The starting design is an 85-residue minibinder that lays its fourth strand along a strand of the target, a FeoA-like domain protein of ferrous iron transport from an unclassified Acidobacteriota bacterium. All structures and effects on binding here are a prediction model's estimates, not measurements.

Target sequence: MVPLAFVESGSEVEILDFRCGGKCSCRLRELGIVKGCRYLVSTGAKNGPFILSDGETRIGIGAGIAMKVLVREVACG

Starting binder sequence: GGVEINDPAFSKFEIEKVEVEGLTITIEIVYKKDKKKRAEVTIMYDEDEEDFIVEVIAKNPSGIWPSLNKIILNARTIIALVLSQ

Folding the sequences together gives this model.
Amino acid sequence: MVPLAFVESGSEVEILDFRCGGKCSCRLRELGIVKGCRYLVSTGAKNGPFILSDGETRIGIGAGIAMKVLVREVACG
Amino acid sequence: GGVEINDPAFSKFEIEKVEVEGLTITIEIVYKKDKKKRAEVTIMYDEDEEDFIVEVIAKNPSGIWPSLNKIILNARTIIALVLSQ
Repeated sequence: MVPLAFVESGSEVEILDFRCGGKCSCRLRELGIVKGCRYLVSTGAKNGPFILSDGETRIGIGAGIAMKVLVREVACG
Repeated sequence: GGVEINDPAFSKFEIEKVEVEGLTITIEIVYKKDKKKRAEVTIMYDEDEEDFIVEVIAKNPSGIWPSLNKIILNARTIIALVLSQ
């Protein structure tokens, strides 16, 4: 279990938990970012933003919020 | 009209409108080479987290295309330009 902010570009992750406030987690859920779902992570810089995609979704998450989104990396891809 | 984005990564796009409402900035971008390639970009600031979330919605039927990631990656530049004017 690691923060999204530590995930390298090109990795696939599963959302495990949100440690951000209720407004933040509710907004992510409204945008289709939910626990148990998988997303490809992209970033151009180590300080974010971090892009989550599942083929039809493109959501950018600032580095501060990405420190509070807990994920596991999907092995072997 | 509207706000010009002075960033080399944005040279291929036009901004057709900019809306600022509370802590949310909404822009519509259009690909200069193909006006049917349009996207709505929403930058949503969260006061409690002191950070932002960006959503990109493609307005063309084929959906999101790869160069839209550059818009997201440059969101802080967009914020600065919009708010400076």

Binder residues Phe52, Val54 and Val56 pair through their backbones with target Gly62, Gly60 and Arg58. On one side of this seam, binder Met44 and Ile53 rest against the target helix bearing Arg27 and Leu31. On the other, the binder's helix covers target Ile51. At one end, binder Glu49 forms a salt bridge with target Lys68, and binder Asp51 hydrogen-bonds to the backbone of target Ala63, Gly64 and Ile65.

The first candidate carries Glu55Arg, at a strand position where the glutamate lies against target Leu31 and Ile59. After this mutation, the binder is predicted to bind tighter, and the candidate becomes the running best. Arginine keeps those contacts and reaches target Thr57, while binder Ile53 picks up Leu31 and the helix contacts shift. Its long stem probably covers the nonpolar patch while leaving the charge exposed. It may also suit nearby target Glu30, though no salt bridge appears.

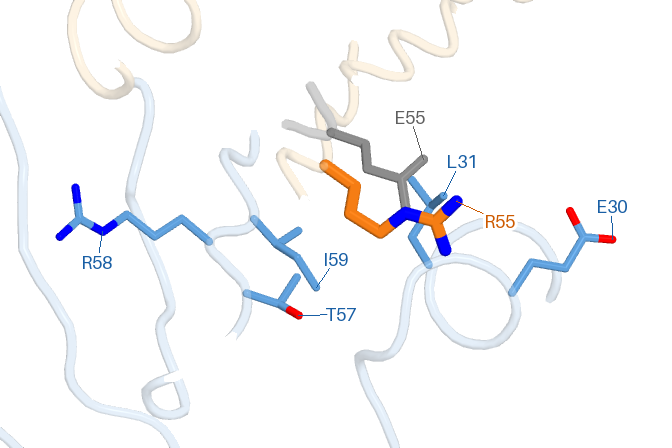
Glu55Arg beside target Glu30, Leu31, Thr57 and Ile59, with the old side chain in gray, the new one in orange and target residues in blue. Dashes in these pictures mark polar contacts in a single prediction; the text counts only contacts that most of the models share.

Phe52Met replaces a ring that sits on target Pro49 and Gly62. If you make this mutation, predicted binding goes down. The backbone bond to Gly62 survives, but the packing disappears, and new contacts elsewhere do not compensate. A flat ring seems to cover this shallow surface better than a flexible chain.

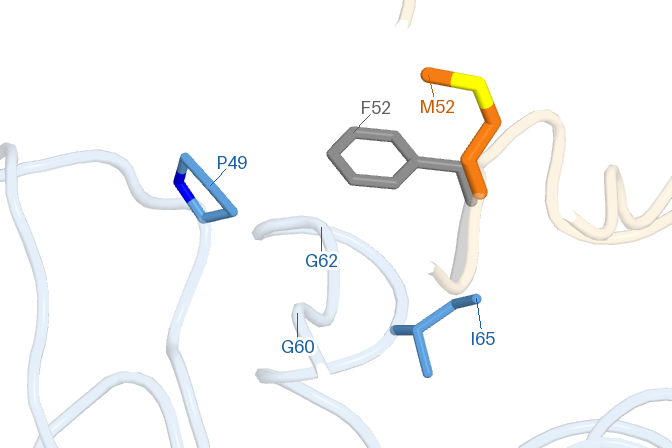
Phe52Met with target Pro49, Gly60, Gly62 and Ile65.

In the binder's helix, Ile72Leu alters a residue touching target Pro49, Ile51 and Arg58. Following this mutation, the target is expected to be bound far worse than by the running best. Leucine no longer reaches Pro49, and binder Phe52 loses its packing on target Gly62. The two side chains are isomers, so the position of the branch probably matters to the fit.

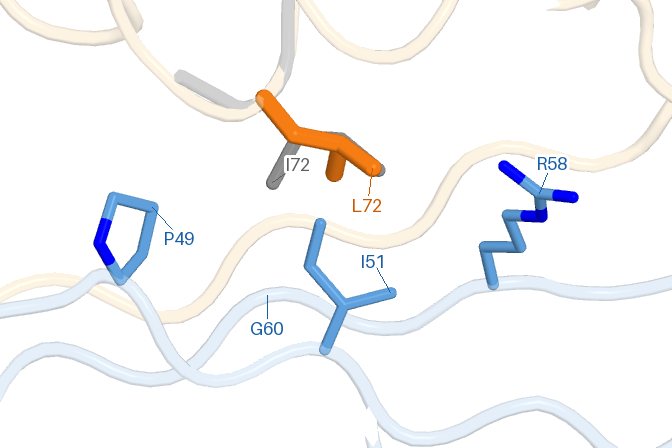
Ile72Leu with target Pro49, Ile51, Arg58 and Gly60.

Val54Gln falls in the middle of the paired strand, where valine's backbone bonds to target Gly60. After this mutation, the binder is predicted to bind far more loosely. The model cannot place it on the target with confidence, so its contacts are unknown. One possibility is that a longer, polar side chain cannot be accommodated so close to the seam.

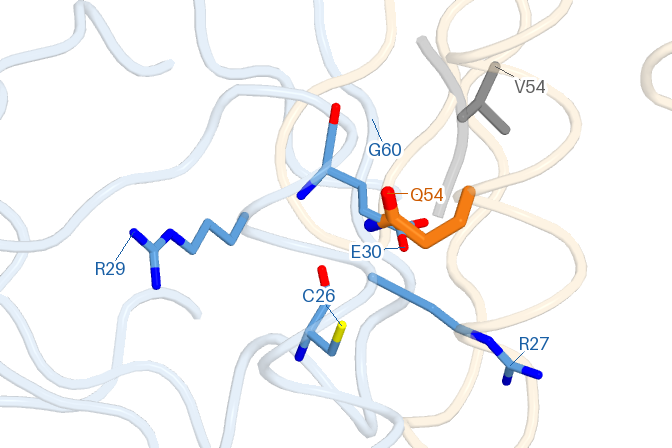
Val54Gln laid onto the earlier design's pose, with target Cys26, Arg27, Arg29, Glu30 and Gly60.

Glu49Arg reverses the charge of a loop residue that pairs with target Lys68, bonds to the Gly21 backbone and touches Cys20, Cys24 and Ile65. With this mutation, computed binding drops sharply. Those interactions vanish, and the arginine sits near the likewise positive Lys68. Attraction has presumably turned into repulsion.

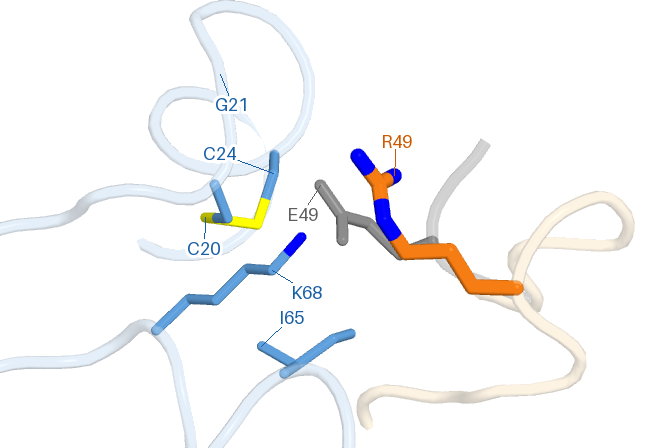
Glu49Arg with target Cys20, Gly21, Cys24, Ile65 and Lys68.

Leu81Glu changes a helix residue that has no consistent contact with the target. Following this mutation, the target is predicted to be bound better, and the candidate becomes the running best, with Arg55 retained. The glutamate also stays clear of the target. Elsewhere, binder Ala58 gains a backbone bond to target Glu56, and binder Pro61 and Trp65 settle against the same residue, while binder Ile64 and Asn69 stop packing on target Arg58. The effect seems indirect, and the contacts do not reveal how it arises.

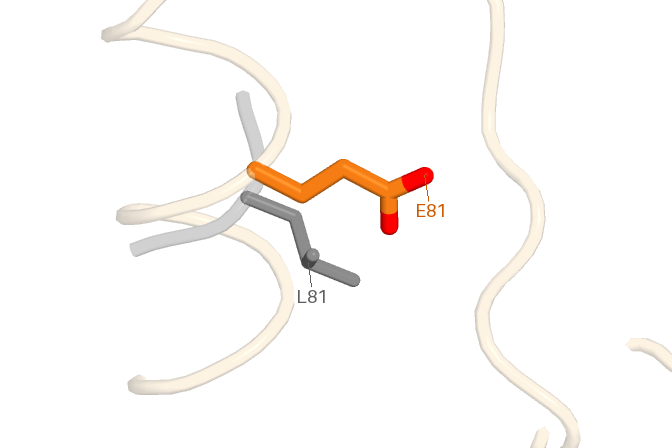
Leu81Glu, with no target residue close enough to be drawn.

Ile57Gln alters a strand residue that only grazes target Glu56 and Thr57. After this mutation, the binder is expected to bind as before, so the change is not kept. Glutamine makes equally faint contact, suggesting that this side chain contributes little to the interface.

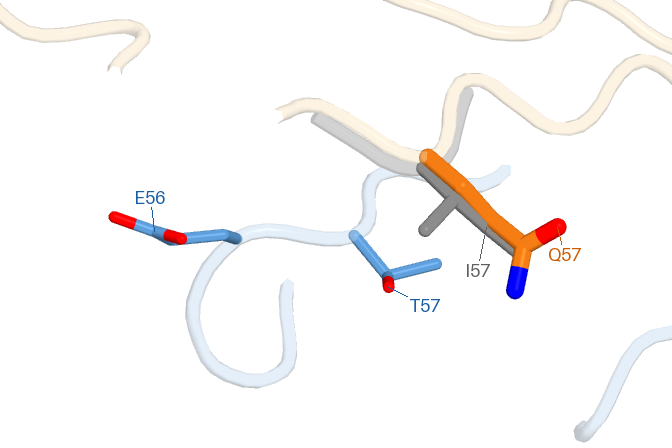
Ile57Gln with target Glu56 and Thr57.

Asn69Asp puts a charge on a helix residue that hydrogen-bonds to target Arg58. If you make this mutation, predicted binding stays put, and the running best stands. Aspartate forms a salt bridge with Arg58 and touches target Ile51. The cost of taking a charge partly out of water may cancel what the pairing gains.

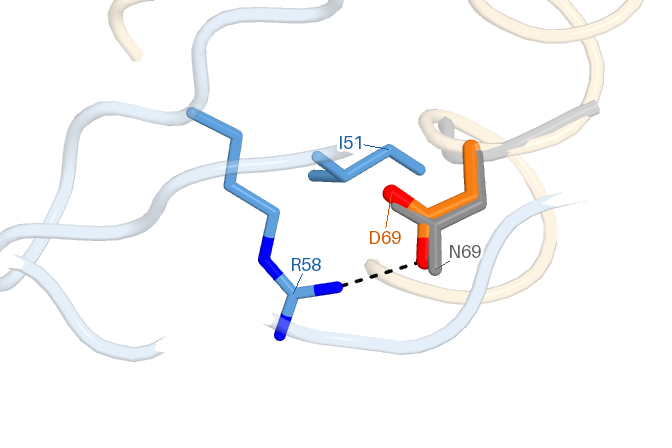
Asn69Asp with target Ile51 and Arg58.

Val54Ala shortens the residue whose backbone pairs with target Gly60. Following this mutation, the target is expected to be bound about as well as by the running best, which keeps valine. The backbone bond persists, and binder Ile72 touches target Arg58. Taken with the glutamine result, this suggests a position that works through its backbone and needs only a compact side chain.

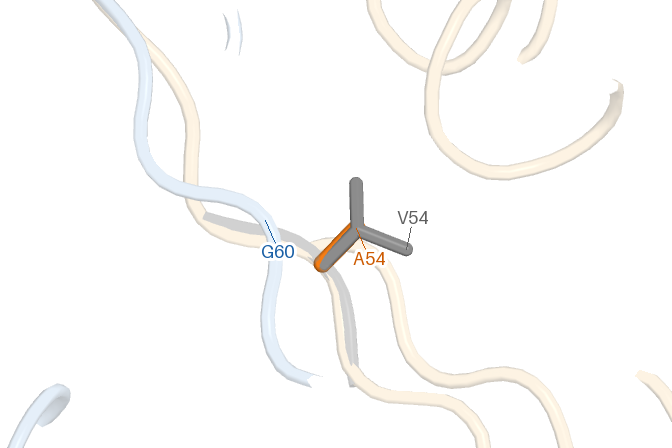
Val54Ala with target Gly60.

Asn69Gln lengthens the amide that bonds to target Arg58. After this mutation, predicted binding is much as before, and the candidate is set aside. Glutamine preserves the hydrogen bond and adds contact with target Ile51. The flexible arginine can probably meet a polar partner of either length.

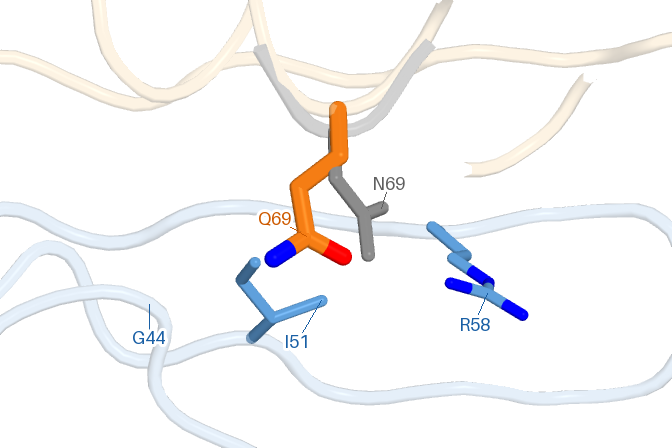
Asn69Gln with target Gly44, Ile51 and Arg58.

Leu73Phe enlarges a helix residue resting on target Pro49. If you make this mutation, computed binding holds level, and leucine stays. The ring keeps Pro49 and extends to target Ile51. There appears to be room for a larger hydrophobic group, but little reward for it.

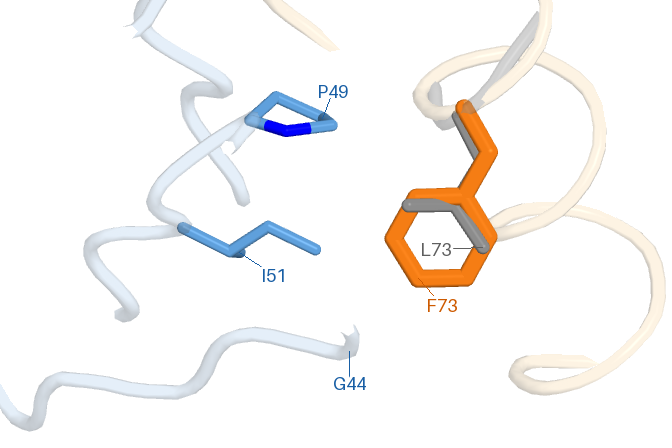
Leu73Phe with target Gly44, Pro49 and Ile51.

Pro61Ser changes a loop residue that leans on target Glu56. Following this mutation, the target is predicted to be bound as well as by the running best, which remains unchanged. Serine trades the packing for a hydrogen bond to Glu56, apparently an even exchange at the rim of the interface.

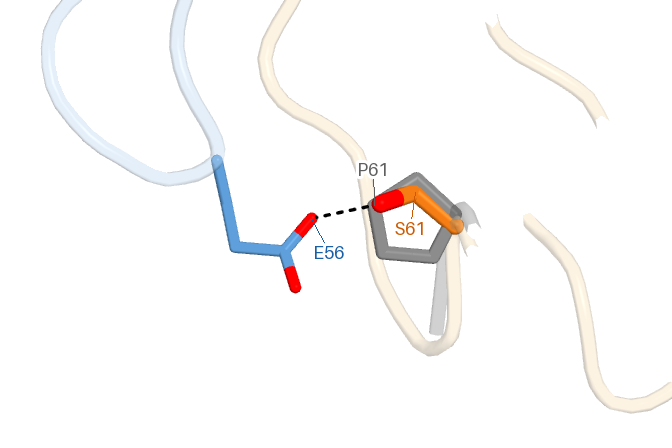
Pro61Ser with target Glu56.

Ala58Ser adds a hydroxyl where the binder's backbone pairs with target Glu56. After this mutation, the binder is predicted to bind as before, and alanine is retained. The backbone bond remains and the hydroxyl finds no target partner, which would explain the indifference.

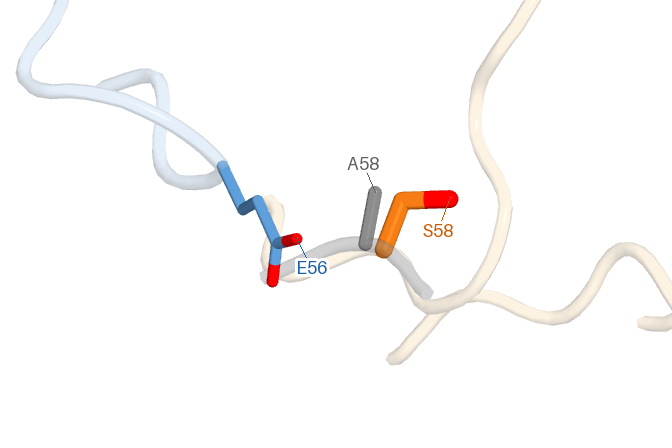
Ala58Ser with target Glu56.

Arg55Ile replaces the side chain lying across target Leu31, Thr57 and Ile59. If you make this mutation, predicted binding falls steeply. Isoleucine keeps Leu31 and Ile59 but misses Thr57, while binder Ile53 loses target Leu31 and binder Glu49 loses target Cys24. Hydrophobicity alone seems insufficient here. Arginine's advantage over both glutamate and isoleucine may come from its reach, its positive charge or both.

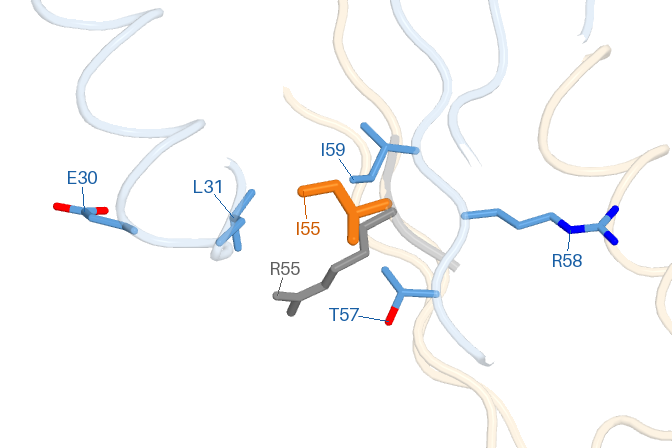
Arg55Ile with target Glu30, Leu31, Thr57 and Ile59.

Asn69Trp substitutes a large ring for the amide bonded to target Arg58. Following this mutation, the target is expected to be bound worse than by the running best. Tryptophan lies against target Ser42 and Ile51 but gives up the Arg58 bond, and binder Trp65 leaves target Glu56. Asparagine, aspartate and glutamine all offer Arg58 an oxygen, so losing that partner, perhaps along with the added bulk, is a plausible cause.

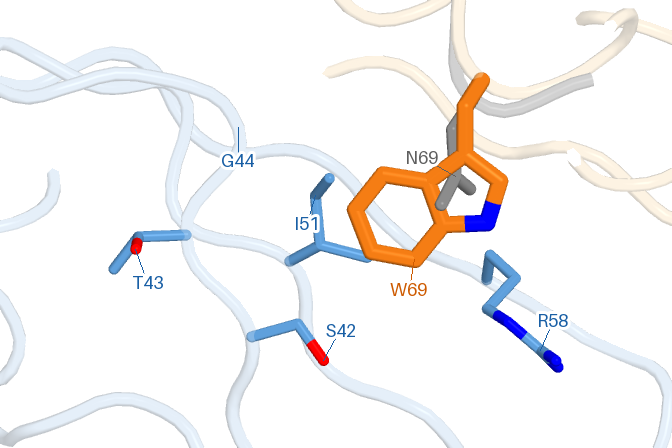
Asn69Trp with target Ser42, Ile51 and Arg58.

Leu73Pro changes the helix residue that touches target Pro49. After this mutation, the binder is predicted to bind more loosely. The Pro49 contact remains, so the contacts do not account for the decline. Unlike leucine and phenylalanine, proline cannot donate a backbone hydrogen bond, and it may distort the helix.

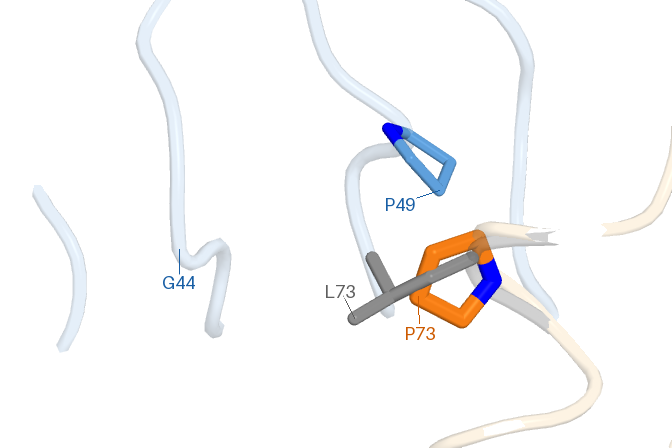
Leu73Pro with target Gly44 and Pro49.

Ala58Gly removes the methyl group from the residue paired with target Glu56. If you make this mutation, predicted binding stays about the same, and the running best is kept. The backbone bond fades to a glancing contact, binder Ile53 loses target Leu31, and binder Arg55 loses target Thr57. Since serine is also tolerated, this end of the strand seems to matter little. The result also cautions against crediting arginine's advantage to the Thr57 contact alone.

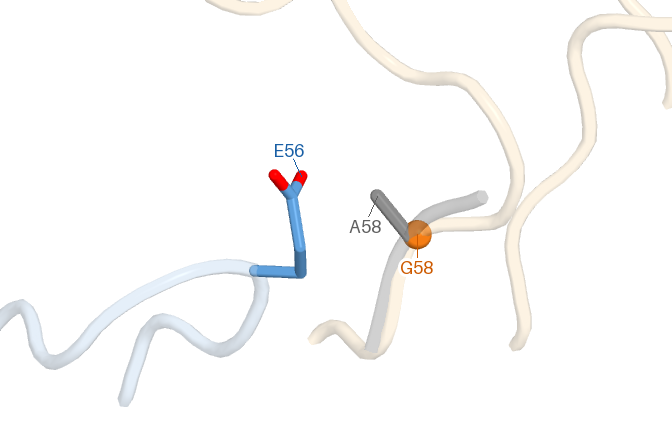
Ala58Gly with target Glu56.

The best design overall carries Glu55Arg and Leu81Glu. It is predicted to bind far better than the starting design, and its interface is modelled with confidence.

Final binder sequence: GGVEINDPAFSKFEIEKVEVEGLTITIEIVYKKDKKKRAEVTIMYDEDEEDFIVRVIAKNPSGIWPSLNKIILNARTIIAEVLSQ

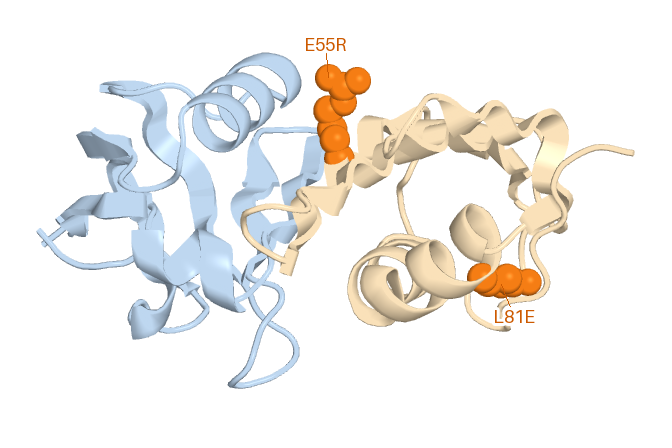
The final complex, with the target in pale blue, the binder in pale orange and the side chains that differ from the start as orange spheres.

For this target, the predictions favor a binder strand paired with target Arg58, Gly60 and Gly62, flanked by well-fitted side chains. On the binder, they favor an aromatic ring at 52 and isoleucine at 72 over target Pro49, a compact residue at 54, arginine at 55 across target Leu31 and Ile59, and glutamate at 49 facing target Lys68. Binder position 69 suits a modest polar partner for target Arg58, and 73 accepts leucine or phenylalanine. Glutamate at 81 is preferred to leucine, apparently indirectly, while 57, 58 and 61 tolerate the mutations tried. Binder Met44, Asp51 and Ile53 also sit in the interface but remain untested.

The predictions argue against a positive charge at binder position 49, methionine at 52, glutamine at 54, isoleucine at 55, tryptophan at 69, leucine at 72 and proline at 73. They favor keeping the shape and charge that fit the center of this surface, since extra contacts at its edges often bring no expected gain.